# A minibinder for the molybdopterin synthase sulfur carrier subunit

The target was the molybdopterin synthase sulfur carrier subunit.

Target sequence: MNVRYFAAARAAAGVDEERFELPAGSTVESLLAAVLDVERPGPPAGTPPLDRILARSSFLLNEVAVRDRTTVLAAGDVVDVLPPFAGG

Starting binder sequence: SLERLLYEVRQFRELARAILSIAETNPRYAERVFEVVREEFNATASPEARRILRPYLRYAEEVVRRALRRLAAAQ

Modelled complex:
């Protein structure tokens, strides 16, 4: 599955898009844990750390809004990370 | 605070730019991104950011609506 990062999430992740391979039955929450496990340089000045951004972000799953982080993912899924508008 | 306002403006600019770019080729995807951004703006934007950015939010909405109309007309 792929993750696409927008705005502050893109800045904190340091990339526009990443691929993850997770076991069958993995959820959005499982994917977010994997995203946080990636070793990265620290966020740029003025950008919150990625874990703080993800905690308050909204997500699209295959271009459709997802509120429930226990939603199960498939191998071909694409998750968009849309960080909060107001700072944190 | 000025720091919060500058962050909100920068976030909005980046998200709006993405929406406008996506709308060129995938109007339904742009619509979904816009809906999330509008919901977050309405829920969390500071009063100063709302006053300054609301016209630009409306512009992004119109771009998405035009793109959806072009898609519908092409079918």
């Amino acid at each position: 599955m792929n993750v696409r990062y927008f705005a502050a999430a893109r800045a904190a992740a340091g990339v526009d898009e990443e691929r993850f391979e997770l076991p069958a039955g993995s959820t959005v929450e499982s994917l977010l844990a994997a995203v946080l496990d990636v070793e990265r340089p620290g966020p740029p000045a003025g950008t919150p750390p990625l874990d703080r951004i993800l905690a308050r972000s909204s997500f699209l799953l295959n271009e459709v809004a997802v509120r429930d982080r226990t939603t199960v993912l498939a191998a071909g899924d694409v998750v968009d990370v849309l960080p909060p508008f107001a700072g944190g | 605070s000025l720091e919060r306002l500058l962050y909100e403006v920068r976030q909005f600019r980046e998200l709006a730019r993405a929406i406008l770019s996506i709308a060129e080729t995938n109007p339904r995807y742009a619509e979904r991104v816009f809906e999330v951004v509008r919901e977050e703006f309405n829920a969390t934007a500071s009063p100063e950011a709302r006053r300054i950015l609301r016209p630009y939010l409306r512009y992004a909405e119109e771009v998405v609506r035009r793109a959806l109309r072009r898609l519908a007309a092409a079918q």

All structures and effects on binding described here were computed rather than measured, and they may be mistaken.

## The first two helices and their target partners

The first variant changed the binder from Q to F at position 11 and from V to E at position 36, and it scored far below the starting design. Q11, in helix 1, had hydrogen-bonded to the backbone of target A8 and P84, while V36, in helix 2, had rested on target L82. The variant could not be placed reliably on the target. Either removing the amide or putting a charge beside a leucine could have been responsible.

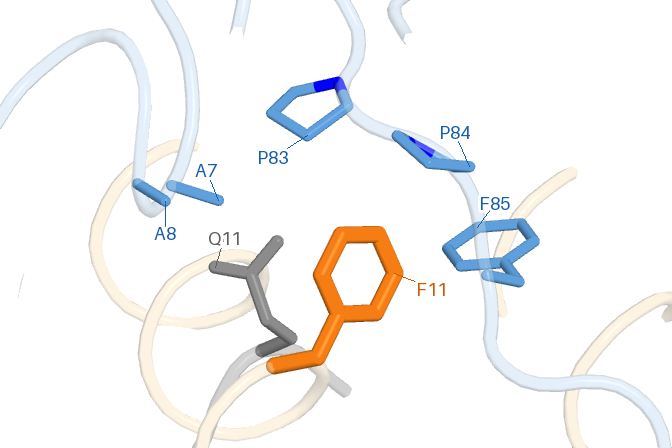
Q to F at position 11, with the old side chain in gray, the new one in orange, and target A7, A8, P83, P84 and F85 in blue. These views use one predicted model apiece and draw its polar contacts as dashes; the text counts only contacts that most of the models share.

Mutating E to V at position 14 was predicted to diminish binding greatly. Both side chains lay against target A7, but Q11, a turn away on helix 1, stopped packing against target A8. Valine suits a helix less well than glutamate and may have disturbed this stretch.

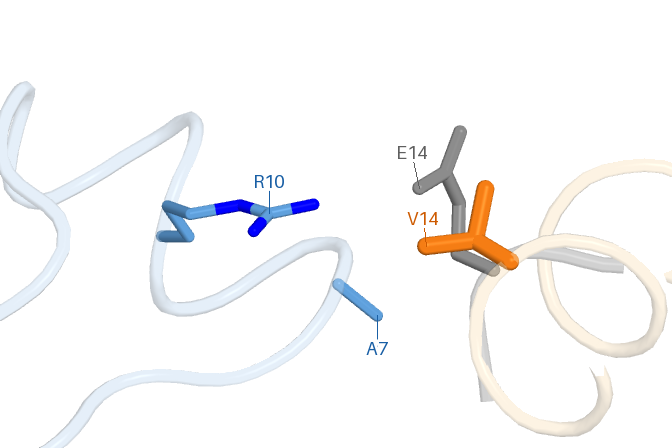
E to V at position 14, shown with target A7 and R10.

With R to I at position 32, the binder was predicted to bind more weakly. This helix 2 residue kept its contact with target E63 and added one with target L60, so extra packing was not enough. Arginine's positive charge may have suited the acidic E63 better than a branched hydrocarbon did.

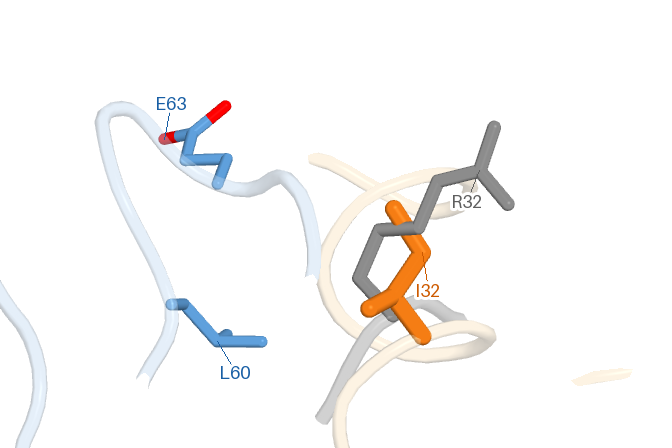
R to I at position 32, shown with target L60 and E63.

A variant combining F to V at position 41 with A to G at position 45 scored below the starting design. Both original residues, one in helix 2 and one in the following loop, had touched target F85. Valine still did, but glycine hardly reached it, and binder Q11 lost its packing against target A8. The smaller pair probably covered the aromatic ring less well.

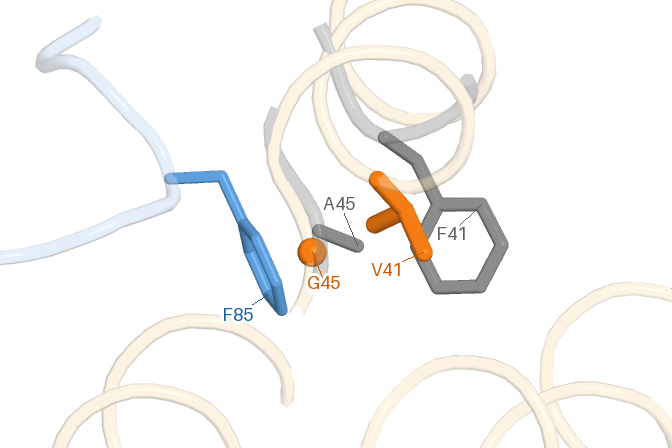
F to V at position 41 and A to G at position 45, shown with target F85.

The mutation of A to S at position 18 was predicted to boost binding. Serine preserved this helix 1 position's contact with target F6 and added a hydrogen bond to target R10. The likely benefit was a polar interaction gained with little added bulk. This variant became the working design.

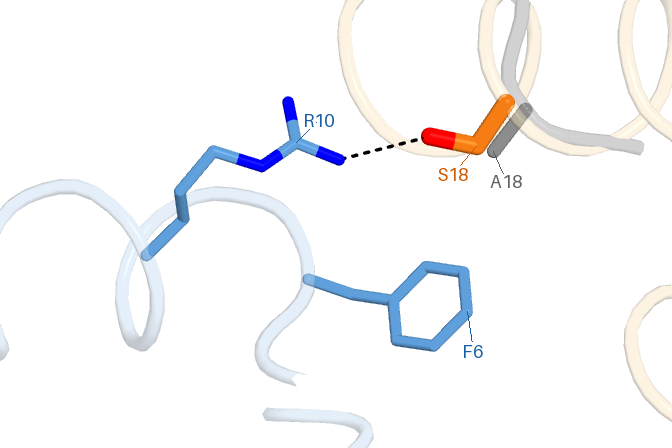
A to S at position 18, shown with target F6 and R10.

## Polar contacts and the surface around target F85

Changing Y to E at position 29 and V to F at position 37 was predicted to diminish binding sharply. From helix 2, Y29 had hydrogen-bonded to target R4 and D80 and lain against target E63, while V37 had met target F85. No dependable binding arrangement emerged. Glutamate may have been repelled by the acidic residues, or phenylalanine may have crowded F85.

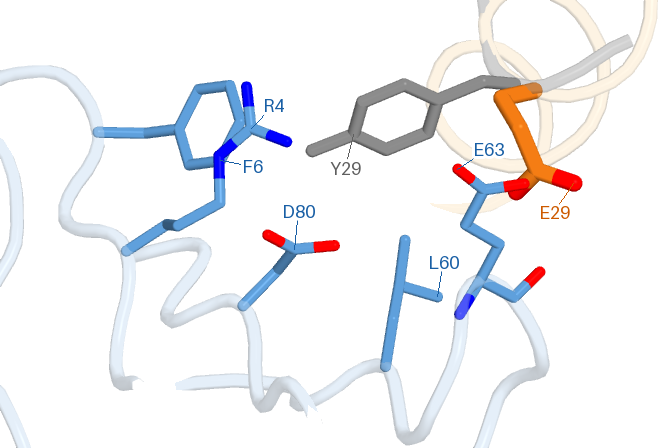
Y to E at position 29, with the variant overlaid on the earlier design's pose beside target R4, F6, L60, E63 and D80.

A variant with Q to S at position 11 scored far below the working design. Serine only grazed target A7, P84 and F85, and made none of glutamine's hydrogen bonds to the target backbone. Binder Y7 also lost contact with target A86, and a new bond from binder R32 to the backbone of target E63 did not compensate. Serine was apparently too short to stand in for glutamine.

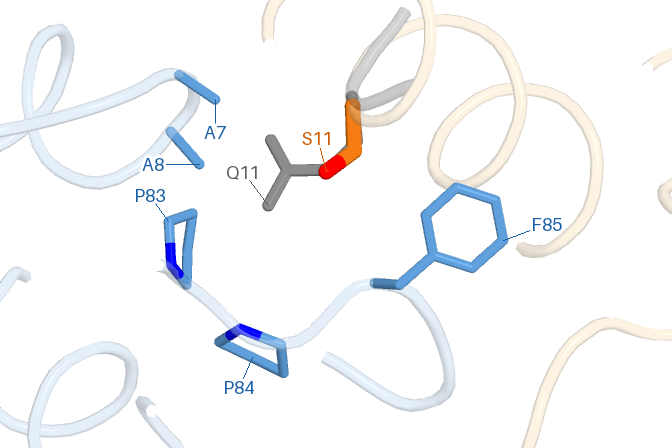
Q to S at position 11, shown with target A7, A8, P83, P84 and F85.

Together, F to S at position 12 and F to M at position 41 gave a binder predicted to bind much more weakly. These phenylalanines had reached target F85 from helices 1 and 2, and without them the binder's placement was uncertain. Loss of aromatic packing was a plausible cause, although neither mutation was tested alone.

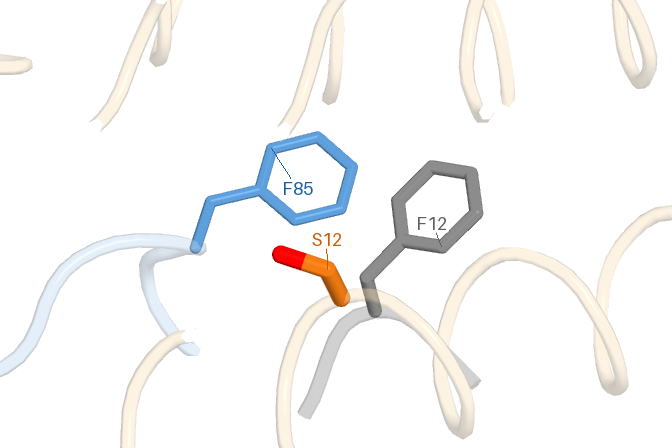
F to S at position 12, shown with target F85.

The pairing of R to G at position 32 with A to M at position 45 scored above the working design. Glycine only brushed target L60 and E63, while methionine reached from the loop to target F85, which alanine had no longer touched consistently. Binder L15 and Y29 gained contact with target F6, although Q11 lost its bond to target P84 and F41 left target F85. Flexible hydrophobic packing at 45, reduced bulk at 32, or both may have helped. Both mutations were carried forward.

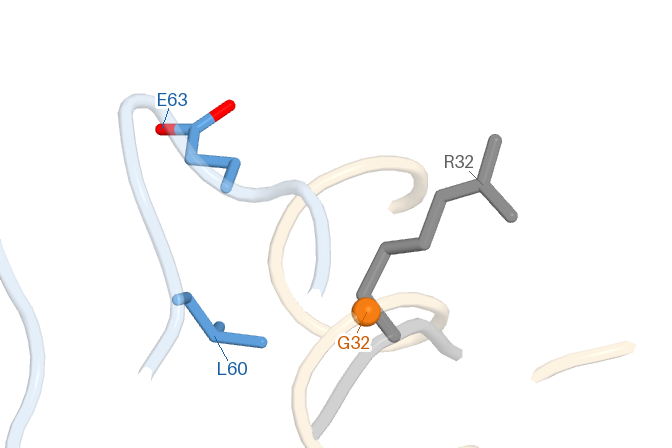
R to G at position 32, shown with target L60 and E63.

Mutating R to S at position 10 and M to F at position 45 was predicted to diminish binding severely. The binder's R10, in helix 1, had hydrogen-bonded to the backbone of target G46, and M45 had lain against target F85. The new complex was too uncertain to interpret. Serine probably lacked arginine's reach, and a rigid ring may not have fitted where methionine could bend.

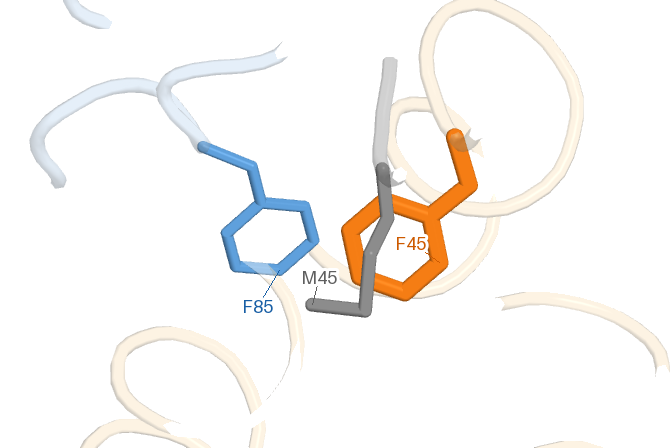
M to F at position 45, shown with target F85.

## Packing near target F6, L82 and F85

With G to I at position 32 and V to Y at position 36, the binder scored far below the working design. Isoleucine met target L60 and E63, while tyrosine touched target S58 and L82 and bonded to the backbone of L82 and P83. Binder Q11 also regained its bond to target P84. However, binder Y29 lost target F6 and L60, and binder E8 lost target F85. The added bulk may have shifted helix 2, at a cost that outweighed the new contacts.

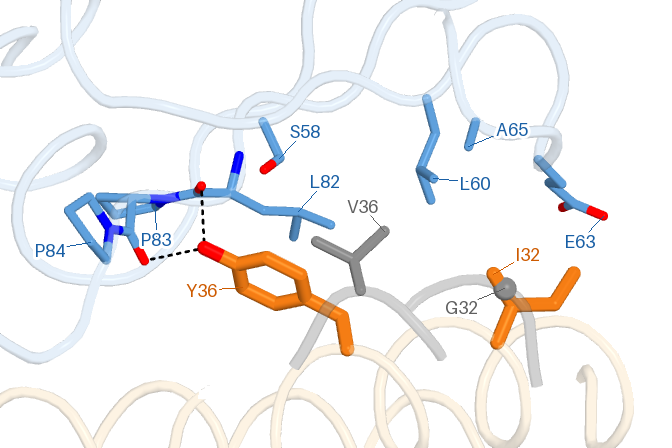
V to Y at position 36 and G to I at position 32, shown with target S58, L60, E63, A65, L82, P83 and P84.

The variant carrying F to Y at position 12 and V to L at position 37 was predicted to bind far more weakly. Both original side chains had packed against target F85, and the variant had no trustworthy placement. The mutations added only a hydroxyl and a methylene group, which suggested little spare room at one or both positions.

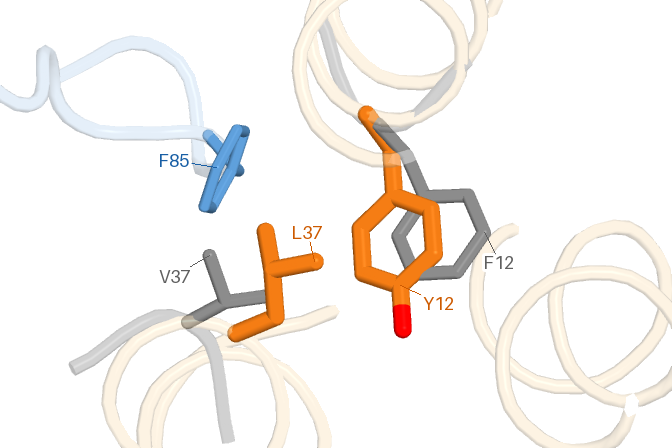
F to Y at position 12 and V to L at position 37, shown with target F85.

Introducing I to W at position 22 and Y to R at position 29 was predicted to diminish binding greatly. I22, in helix 1, had rested on target F6, while Y29 had spanned target F6, L60 and E63 and bonded to target R4 and D80. The prediction did not settle on a reliable complex. Tryptophan may have been too large, or arginine a poor substitute for a ring beside the positively charged R4.

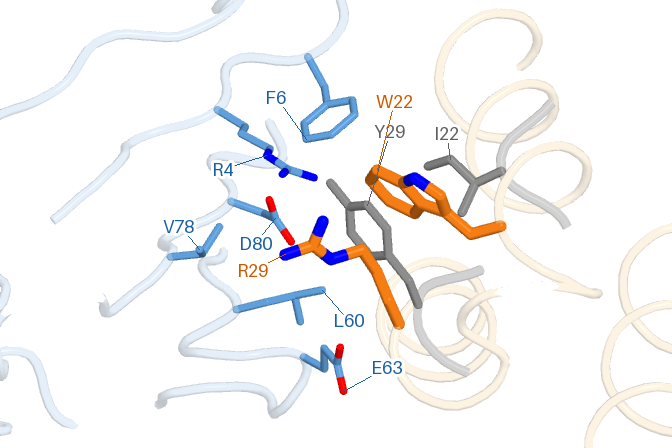
Y to R at position 29 and I to W at position 22, shown with target R4, F6, L60, E63, V78 and D80.

A variant with L to Q at position 15 scored far below the working design. Leucine had extended from helix 1 to target F6, A7 and F85. Glutamine kept A7 and F85 and bonded to the backbone of target P83, but it gave up F6, and binder E8 lost contact with F85. The hydrogen bond probably could not repay the cost of placing an amide among nonpolar side chains.

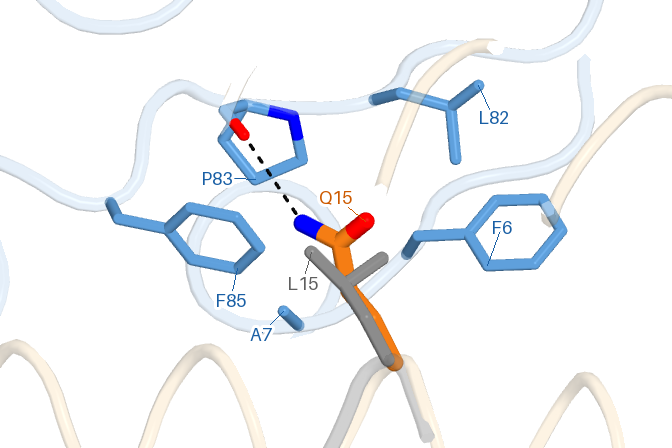
L to Q at position 15, shown with target F6, A7, L82, P83 and F85.

## The target backbone at A8 and the surface near S58 and E63

Changing Q to N at position 11 was predicted to diminish binding steeply. Asparagine kept the bond to the backbone of target A8 and added one to target P84, but it no longer packed against A8, which binder Y7 now touched. Binder E40 lost its bond to target S58, and binder E8 lost target F85. The shorter amide may have reached its partners only by pulling other contacts out of place.

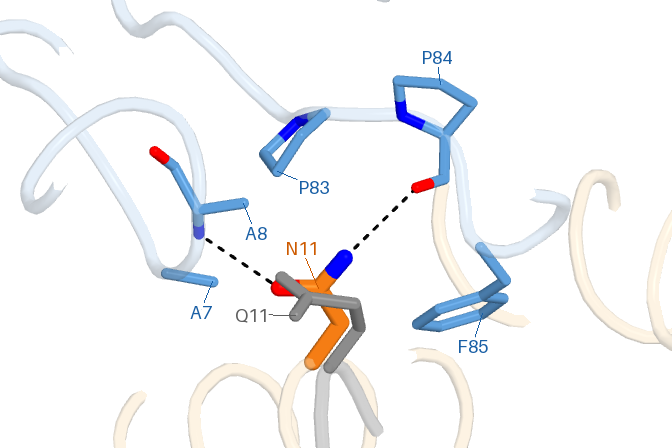
Q to N at position 11, shown with target A7, A8, P83, P84 and F85.

After mutation of G to R at position 32 and R to E at position 66, the binder was predicted to bind more weakly. R32 again lay against target E63 and binder Q11 recovered its bond to target P84, but binder Y29 lost target F6 and L60. Position 66, in helix 3, made no lasting target contact in either form. Bulk at 32 was therefore the likelier cause, though an effect of the charge reversal could not be excluded.

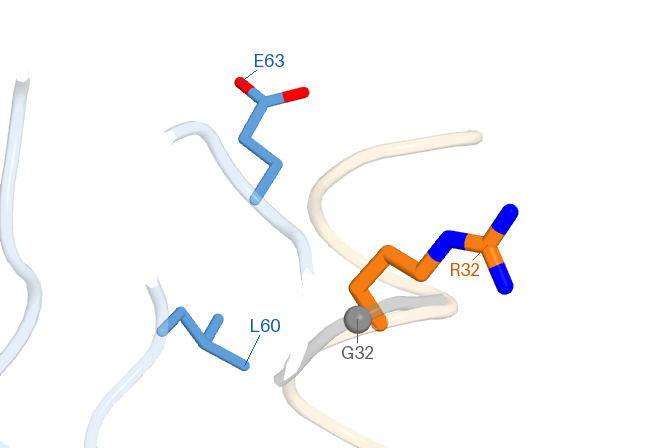
G to R at position 32, shown with target L60 and E63.

The combination of Q to F at position 11 and N to E at position 26 scored far below the working design. Q11 had bonded to the backbone of target A8, and the binder's loop residue N26 to target E63. As with the earlier variant containing F11, no credible placement was found. A phenyl ring could not supply glutamine's hydrogen bond, and glutamate may also have been repelled by E63.

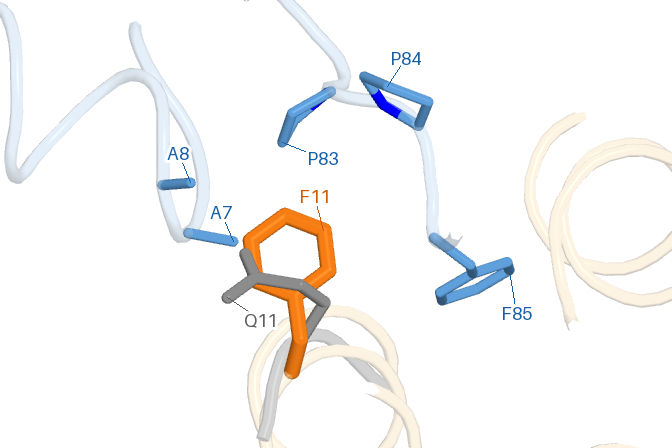
Q to F at position 11, with the variant overlaid on the earlier design's pose beside target A7, A8, P83, P84 and F85.

With G to A at position 32 and E to L at position 40, the binder was predicted to bind more tightly. Alanine settled against target L60 and E63, which glycine had only skimmed. Farther along helix 2, leucine traded glutamate's hydrogen bond to target S58 for packing against S58 and L82, while keeping contact with F85. Binder S18 re-formed its bond to target R10, V36 reached target L60, and T44 met target P84. Binder N26 lost its bond to target E63, and Y29 lost target F6 and L60. A more continuous nonpolar face may explain the gain, but neither mutation could be credited alone. Both were kept.

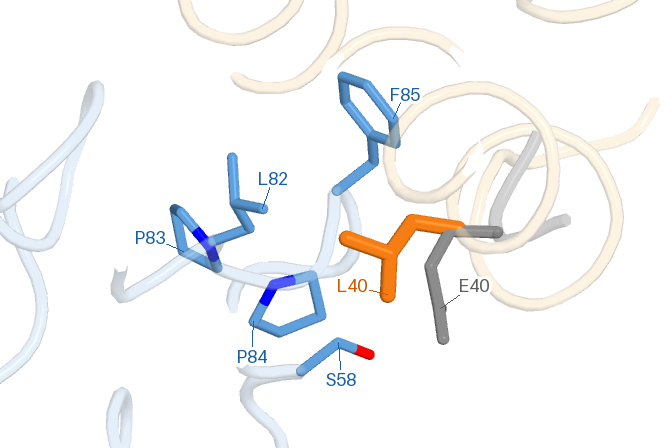
E to L at position 40, shown with target S58, L82, P83, P84 and F85.

## The interface as a whole

The best design carried A to S at position 18, R to A at position 32, E to L at position 40 and A to M at position 45. It was predicted to bind far more tightly than the starting design, and its interface was modelled with confidence.

Final binder sequence: SLERLLYEVRQFRELARSILSIAETNPRYAEAVFEVVRELFNATMSPEARRILRPYLRYAEEVVRRALRRLAAAQ

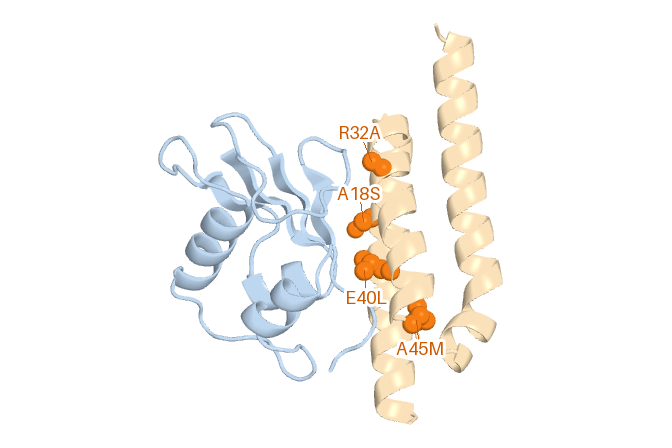
The whole final complex, with the target in pale blue, the binder in pale orange and the side chains that differ from the start as orange spheres.

The predictions favored a closely fitted hydrophobic surround for target F85, including binder F12, L15, V37, L40 and M45. Binder L15, I22 and V33 covered target F6, while V36 and L40 covered target L82. Polarity at 15 was strongly disfavored, and variants with larger residues at 22, 36 or 37, or a ring at 45, fared poorly, although each carried a second mutation.

Among polar contacts, the predictions favored glutamine at 11 to reach the backbone of target A8, and serine at 18 to meet target R10. They also favored keeping glutamate over valine at 14 and, on the evidence of paired mutations only, tyrosine at 29 against target R4 and D80. Position 32 appeared best suited to a small residue such as alanine or glycine. The changes to avoid were those that shortened binder Q11, thinned or crowded the packing around target F85, or added a hydrogen bond at the expense of the surrounding fit.